Designing a minibinder against the B3 domain-containing protein At2g36080

The chemical problem at this site was how to cover a surface of mixed character. Long, positively charged side chains lay among small polar groups and a few hydrophobic ones, spread across strands, loops and a short stretch of helix. A binder had to pay for displacing water from the polar groups while finding enough shape complementarity to settle in one orientation.

The target was isoform 2 of the B3 domain-containing protein At2g36080, from Brassicales, and the sequence used may represent only part of it: MSINQYSSDFHYHSLMWQQQQQQQQHQNDVVEEKEALFEKPLTPSDVGKLNRLVIPKQHAERYFPLAAAAADAVEKGLLLCFEDEEGKPWRFRYSYWNSSQSYVLTKGWSRYVKEKHLDAGDVVLFHRHRSDGGRFFIGWRRRGDSSSSSDSYRHVQSNASLQYYPHAGTLFI

The starting design was a helical minibinder of 69 residues: MTYEERLEQLMSEGEDLAVELLEEEGMDPSDVLDVLVAIVDGEMDIEDDDEREAMARRILEAAEERVAQ

Predicted complex (target, then binder):
Amino acid sequence: MSINQYSSDFHYHSLMWQQQQQQQQHQNDVVEEKEALFEKPLTPSDVGKLNRLVIPKQHAERYFPLAAAAADAVEKGLLLCFEDEEGKPWRFRYSYWNSSQSYVLTKGWSRYVKEKHLDAGDVVLFHRHRSDGGRFFIGWRRRGDSSSSSDSYRHVQSNASLQYYPHAGTLFI
Amino acid sequence: MTYEERLEQLMSEGEDLAVELLEEEGMDPSDVLDVLVAIVDGEMDIEDDDEREAMARRILEAAEERVAQ
């Protein structure tokens, strides 16, 4: 097909289509295409020397079933991948510890804690894509306050991140 | 701190922690290994997964020998 004579017009329509696809996918991922799974308030141990996150048994068995994944997954664990709020992938080893009879994220978890500056009492949020159930998301919010309507998370999603700059200068450090 | 000093400190502190987890917390060695792998991953610039796990296993073995004494 010779679309070169309409290359500017064809290019415009192609960019509009691509931009529309990106905006729709982004909005669906954030608002309509993500299903909330559960929240985990972090304990001191979750950010401590064991370098692991305990997943409550009811949530682990419901959303990350080891027994259903593969016969040898119980021994070797699974690698679970989550996307954060910036689209960055985070890979965690997910396994069952017989000692504590608990499901845990281990390898990779301490890097997430350090990068997001998480502390005890902060809350980690788990979601998945509604139409692609193998696509998981991880987020967080600071302890602190629910009563103050700490939708600073939502402010960060808007131009609020720029407003952070003046007060923190280091917003994210 | 040099790389060798960081490595020696990691090995020593990892062994002490592993002994604590085995003796005081009664953790299974396989669960302790998971802790050690996560620590090695977070503290050292080792890109090879097999090398990381081998280091964690050496720490665990040293800890198990101490516990057996």
């Amino acid at each position: 097909m010779s679309i070169n004579q309409y290359s500017s017009d064809f290019h415009y329509h192609s960019l509009m289509w691509q931009q529309q696809q990106q905006q729709q996918q982004h909005q669906n991922d954030v608002v309509e295409e993500k299903e909330a799974l559960f929240e985990k308030p972090l304990t001191p141990s979750d950010v401590g020397k064991l370098n692991r996150l305990v997943i409550p048994k009811q949530h682990a068995e419901r959303y990350f079933p080891l027994a259903a994944a593969a016969a040898d997954a119980v021994e070797k664990g699974l690698l679970l991948c989550f996307e954060d709020e910036e689209g960055k992938p985070w890979r965690f080893r997910y396994s069952y510890w017989n000692s504590s009879q608990s499901y845990v994220l281990t390898k990779g978890w301490s890097r997430y804690v350090k990068e997001k500056h998480l502390d005890a009492g902060d809350v980690v949020l788990f979601h998945r894509h509604r139409s692609d159930g193998g696509r998981f998301f991880i987020g967080w919010r600071r302890r602190g306050d629910s009563s103050s309507s700490s939708d600073s998370y939502r402010h960060v999603q808007s131009n609020a991140s720029l407003q952070y700059y003046p007060h923190a200068g280091t917003l994210f450090i | 701190m040099t790389y060798e000093e960081r490595l020696e400190q990691l090995m020593s502190e990892g062994e002490d922690l592993a002994v604590e987890l085995l003796e005081e917390e009664g953790m299974d060695p396989s669960d302790v290994l998971d802790v050690l792998v996560a620590i090695v991953d977070g503290e050292m610039d080792i890109e090879d997964d097999d090398e990381r796990e081998a280091m964690a296993r050496r720490i665990l073995e040293a800890a198990e020998e101490r516990v057996a004494q």

All structures and binding effects described here came from computation, not experiment. Each round applied mutations to the incumbent, the best design so far, and compared the variant with it. The starting design, the first incumbent, could not be placed reliably on the target.

In round 1, the p.Asp28Tyr/p.Ala38Tyr variant was predicted to lose affinity. The mutations put large aromatic rings in a binder loop and in helix 2, removing a negative charge from the loop. Neither design had a dependable binding mode, so contacts could not explain the loss.

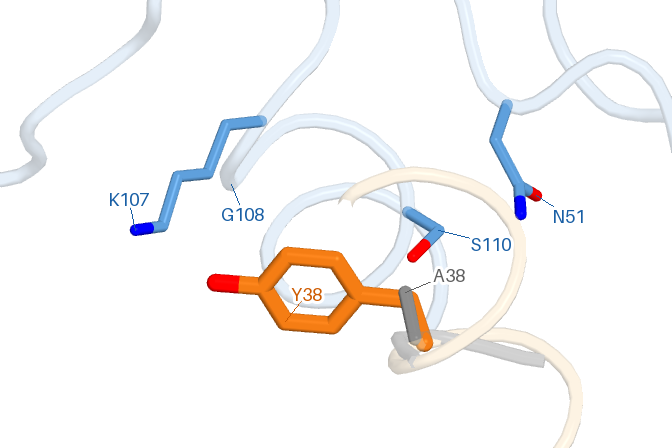
Binder mutation p.Ala38Tyr near target Asn51, Lys107, Gly108 and Ser110, with the old binder laid onto the new pose and, as in all close-ups, the old side chain gray, the new one orange and target residues blue. In every panel, a dashed line is a polar contact in that particular model; the discussion ignores those that don't recur across predictions.

In round 2, when the binder carried p.Asp34Asn/p.Arg52Lys, its computed affinity fell. The first mutation neutralized a carboxylate in helix 2, and the second exchanged one positive side chain for another in helix 3. Placement remained uncertain, and neither could be singled out.

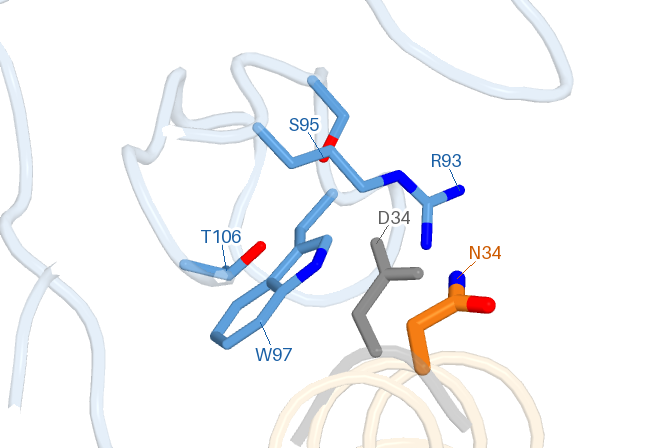
Binder mutation p.Asp34Asn with target Arg93, Ser95, Trp97 and Thr106.

In the model for round 3, p.Gly42Leu appeared to leave the binder worse at binding. It added a branched hydrophobic side chain to helix 2 where there had been none, but no trustworthy interface emerged to show why this hurt.

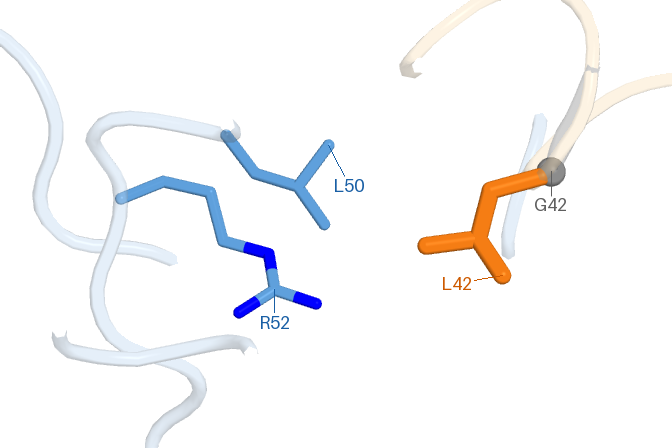
Binder mutation p.Gly42Leu with target Leu50 and Arg52, the old binder laid onto the new pose.

Round 4's variant, p.Glu20Gln/p.Asp34Thr, was expected to bind less tightly than the incumbent. It replaced acidic residues in helices 1 and 2 with neutral polar ones. Losing negative charge could weaken attraction to a basic site, although no reliable contacts supported that inference.

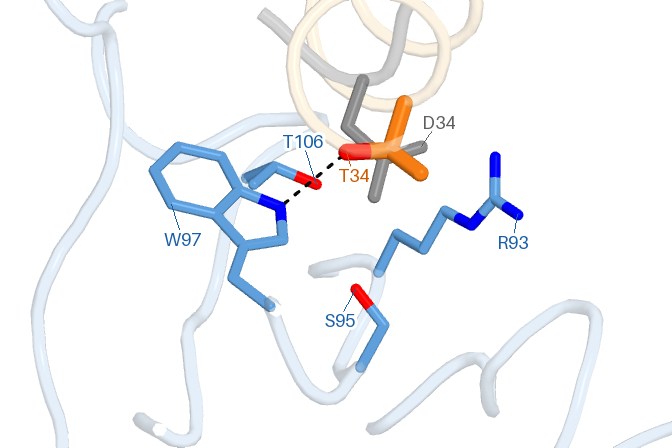
Binder mutation p.Asp34Thr with target Arg93, Ser95, Trp97 and Thr106.

With p.Gly14Leu in round 5, predicted affinity held about level. Leucine generally suits a helix better than glycine, but this change in helix 1 left the binding mode unresolved, and the incumbent stayed.

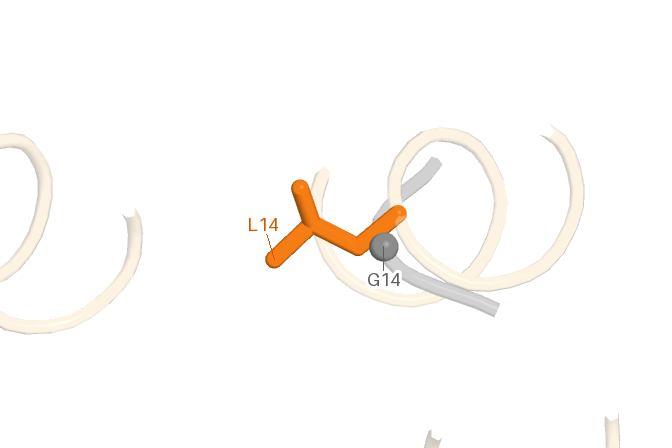
Binder mutation p.Gly14Leu, with no target residue close enough to be drawn.

The p.Leu21Ile/p.Asp28His variant of round 6 lost affinity in the prediction. It moved a side-chain branch closer to the backbone of helix 1 and replaced the loop aspartate with an imidazole. Again there was no settled pose from which to read a cause.

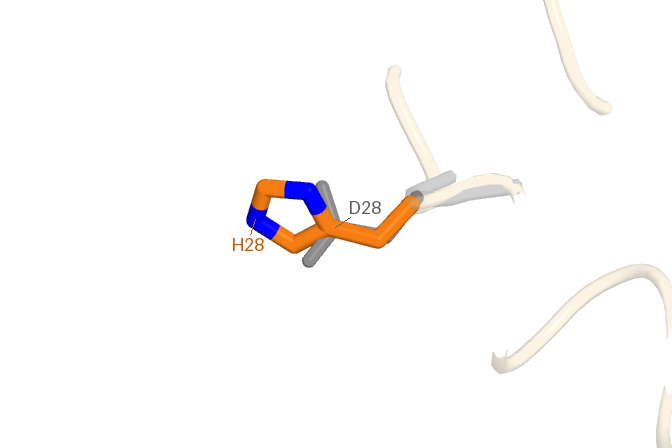
Binder mutation p.Asp28His, with the old binder laid onto the new pose and no target residue close enough to be drawn.

When round 7 introduced p.Met27Trp/p.Asp34His, modelled affinity stayed roughly steady. The variant did, however, acquire definite contacts. The binder's Trp27, in the loop, rested against target Trp97, Ser99 and Ser100, and its His34 also lay against Trp97. An exposed indole offers a broad face to other rings, but these contacts brought no clear advantage, and neither mutation was kept.

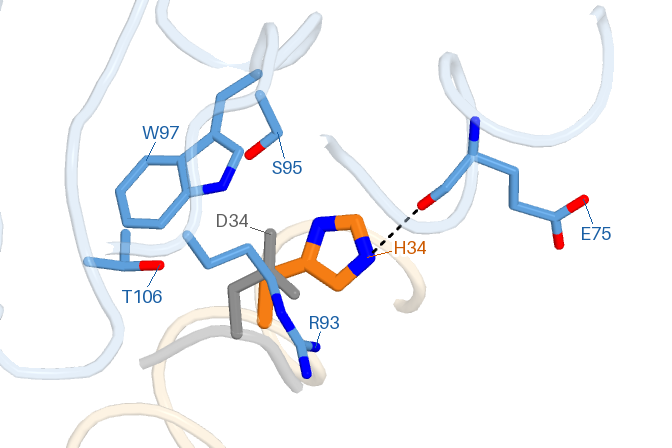
Binder mutation p.Asp34His with target Glu75, Arg93, Ser95, Trp97 and Thr106.

In round 8, p.Gly42Leu/p.Met44Glu appeared to leave the binder far better at binding in the model. The previously unplaced binder now set Leu42 against Ser110 and Arg111 in the target's helix, while Glu44, in the following binder loop, only grazed target Lys114. Leucine could plausibly cover the nonpolar stem of the arginine, and glutamate added negative charge near a basic patch. Since p.Gly42Leu alone had fared worse, the gain required p.Met44Glu, but whether the glutamate would have sufficed alone was not tested. Both mutations entered the new incumbent.

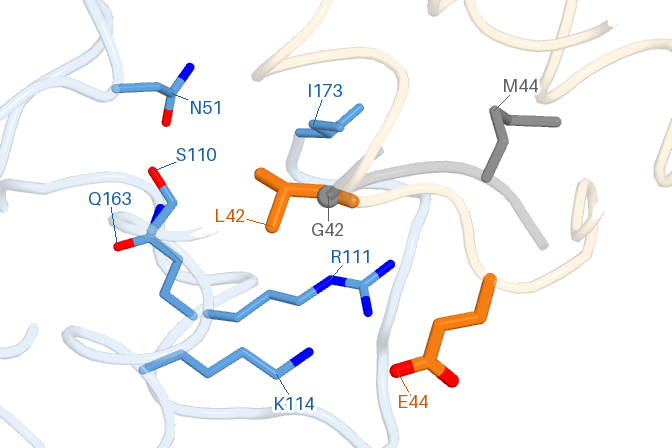
Binder mutations p.Gly42Leu/p.Met44Glu with target Asn51, Ser110, Arg111, Lys114, Gln163 and Ile173, the old binder laid onto the new pose.

Round 9's p.Leu42Phe variant was expected to bind less tightly than that incumbent. Where leucine had fitted against target Ser110 and Arg111, phenylalanine lay against Arg111 and Lys114. The larger, flat ring thus gave up the serine contact, suggesting that shape mattered here as well as hydrophobicity. Leucine was retained.

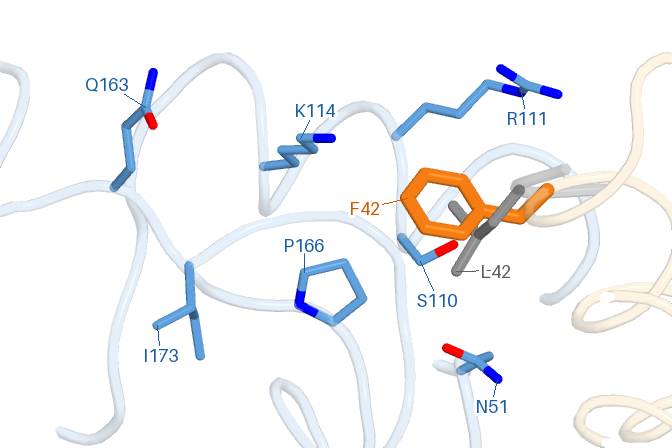
Binder mutation p.Leu42Phe with target Asn51, Ser110, Arg111, Lys114, Gln163, Pro166 and Ile173.

Under p.Glu13Lys/p.Glu43Lys in round 10, computed affinity was about unchanged. Neither position, one in helix 1 and one in a loop, made lasting contact with the target before or after its charge was reversed. Elsewhere, the binder's Arg52 traded proximity to target Arg111 for proximity to Lys107, exchanging one like-charge neighbor for another. Charge away from the contact surface seemed to matter little in this case, and the incumbent stood.

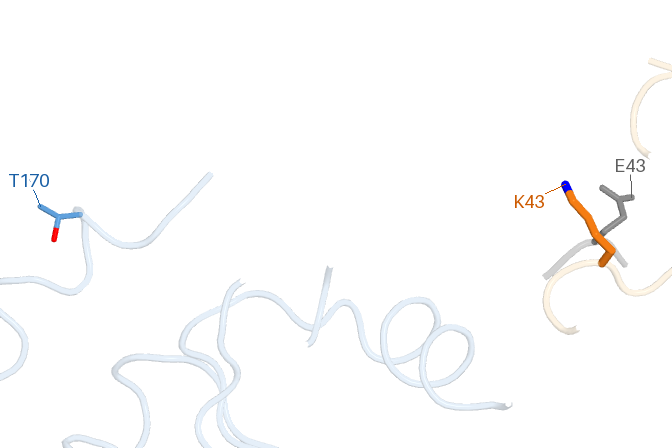
Binder mutation p.Glu43Lys with target Thr170.

In round 11, the p.Arg6Tyr variant was predicted to lose affinity. Neither arginine nor tyrosine at this helix 1 position engaged the target consistently, so the contacts left the result unexplained. The mutation was dropped.

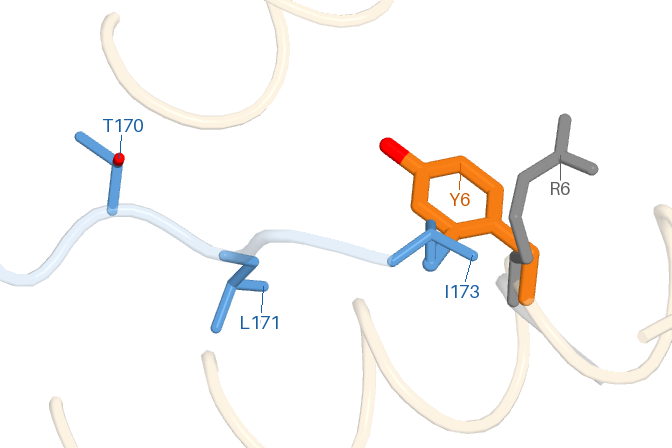
Binder mutation p.Arg6Tyr with target Thr170, Leu171 and Ile173.

When the binder carried p.Arg52Ala in round 12, its modelled affinity rose. The arginine in helix 3 had stood close to target Arg111, bringing two positive charges together, whereas alanine made no persistent contact. The gain therefore probably came from relieving repulsion, with a residue that also suited a helix. This variant became the incumbent.

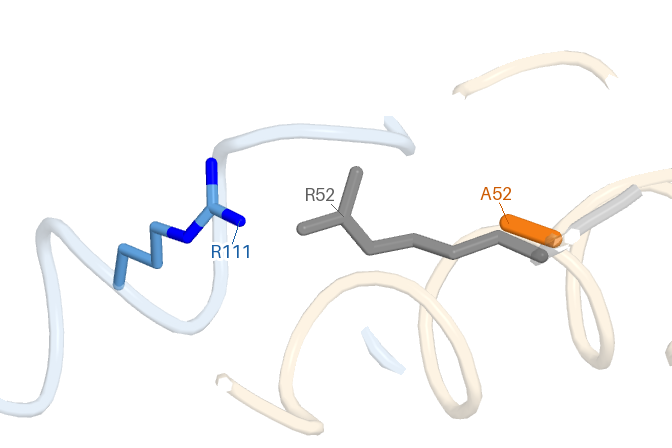
Binder mutation p.Arg52Ala with target Arg111.

In the model for round 13, p.Glu20Tyr appeared to make the binder worse at binding. The glutamate in helix 1 had formed a salt bridge with Lys49 in a target loop, and tyrosine found no stable contact in its place. Loss of the charge pair was the likely cause, consistent with the earlier decline when Gln20 was tried alongside another mutation. Glutamate stayed.

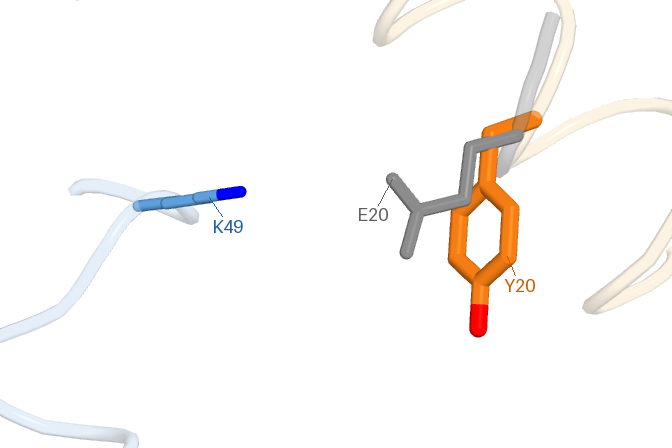
Binder mutation p.Glu20Tyr with target Lys49.

Round 14's p.Asp34Gly/p.Leu42Ala variant was expected to bind far less tightly than the incumbent. The binder's Asp34 had hydrogen-bonded to Ser95 and Trp97 on a target strand and nestled against the indole, but glycine merely brushed Trp97 and Thr106. At position 42, leucine's firm contact with target Ser110 and Arg111 gave way to alanine's glancing contacts with those residues, Asn51 and Lys114. Binder Ala38 now met target Thr106, and binder Ile39 met Asn51, evidently without compensating. Helix 2 had apparently lost two anchors, and glycine may also have loosened it, though the mutations' separate shares were unknown. Both were discarded.

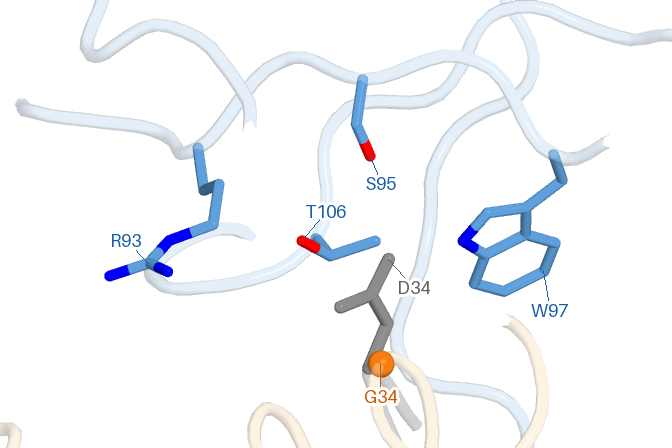
Binder mutation p.Asp34Gly with target Arg93, Ser95, Trp97 and Thr106.

As a result of p.Ala38Arg in round 15, predicted affinity decreased sharply. The alanine in helix 2 had lightly touched target Asn51, Thr106 and Lys107, and with arginine the binder could no longer be placed reliably. Those light contacts may have marked a spot with little spare room, where a long cation would also face a lysine. Crowding would fit the earlier Tyr38 variant too, although that one carried a second mutation. Alanine was kept.

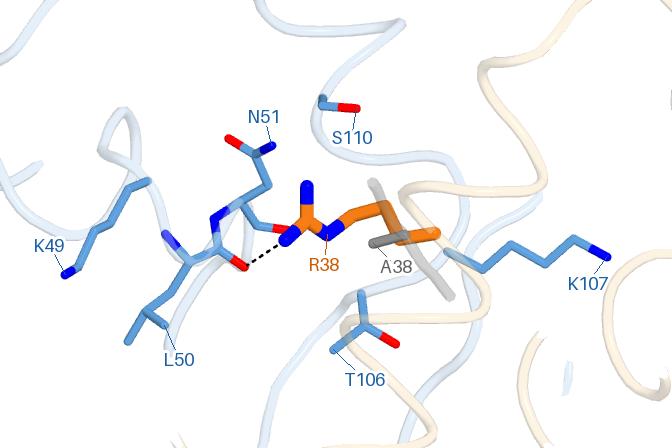
Binder mutation p.Ala38Arg with target Lys49, Leu50, Asn51, Thr106, Lys107 and Ser110.

In round 16, the p.Met11Arg/p.Ala52Gln variant gained affinity in the prediction. Position 11, in helix 1, had no regular target contact with either side chain. At position 52, glutamine formed a hydrogen bond to target Lys107, which alanine had not engaged. A neutral amide can accept a bond from lysine without restoring the repulsion attributed to arginine. That was a plausible source of the gain, but an indirect contribution from Arg11 could not be excluded. Both mutations were kept.

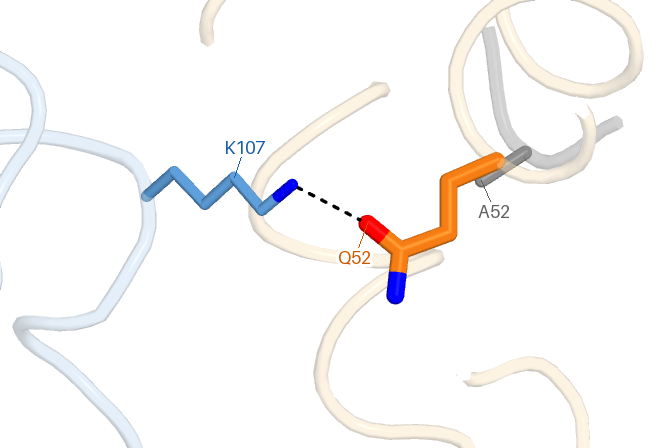
Binder mutation p.Ala52Gln with target Lys107.

This variant was the best design overall. It differed from the start by p.Met11Arg/p.Gly42Leu/p.Met44Glu/p.Arg52Gln, had a confidently modelled interface and was predicted to bind far better.

Its sequence was: MTYEERLEQLRSEGEDLAVELLEEEGMDPSDVLDVLVAIVDLEEDIEDDDEQEAMARRILEAAEERVAQ

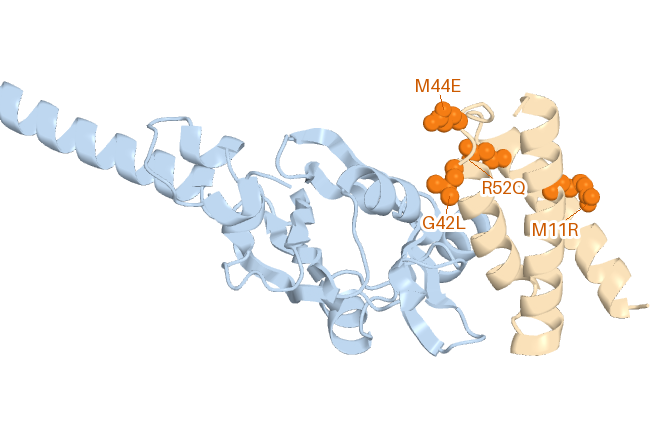
The whole final complex, with the target pale blue, the binder pale orange and the side chains that differ from the start shown as orange spheres.

Taken together, the predictions favored a binder that laid helix 2 across the site and met the target's basic residues with acidic or neutral polar groups. Binder Asp34 formed a salt bridge with target Arg93, hydrogen-bonded to Ser95 and Trp97, and lay against Trp97 and Thr106. Binder Asp41 paired with Arg111 and, like Val37, rested on Lys107, which also received a salt bridge from Asp49 and a hydrogen bond from Gln52. The target's hydrophobic groups were covered by nonpolar binder residues: Leu21 on Leu50, Met27 on Trp97, and Val35 on both. Binder Asp31 hydrogen-bonded to the target loop at Asn98 and Ser99, with the Asp28 backbone also bonding to Ser99. Many of these positions were never varied alone, so their roles rested on the modelled structure.

The clearest predicted preferences were for leucine at binder position 42 together with glutamate at 44, a small residue at 38 and an uncharged one at 52. They also favored keeping aspartate at 34 and glutamate at 20, although the latter's salt bridge to target Lys49 was not among the final contacts. They argued against bulk at 38, an aromatic ring at 42, trimming 34 and 42 together, and placing positive charge directly opposite the target's Lys107 and Arg111.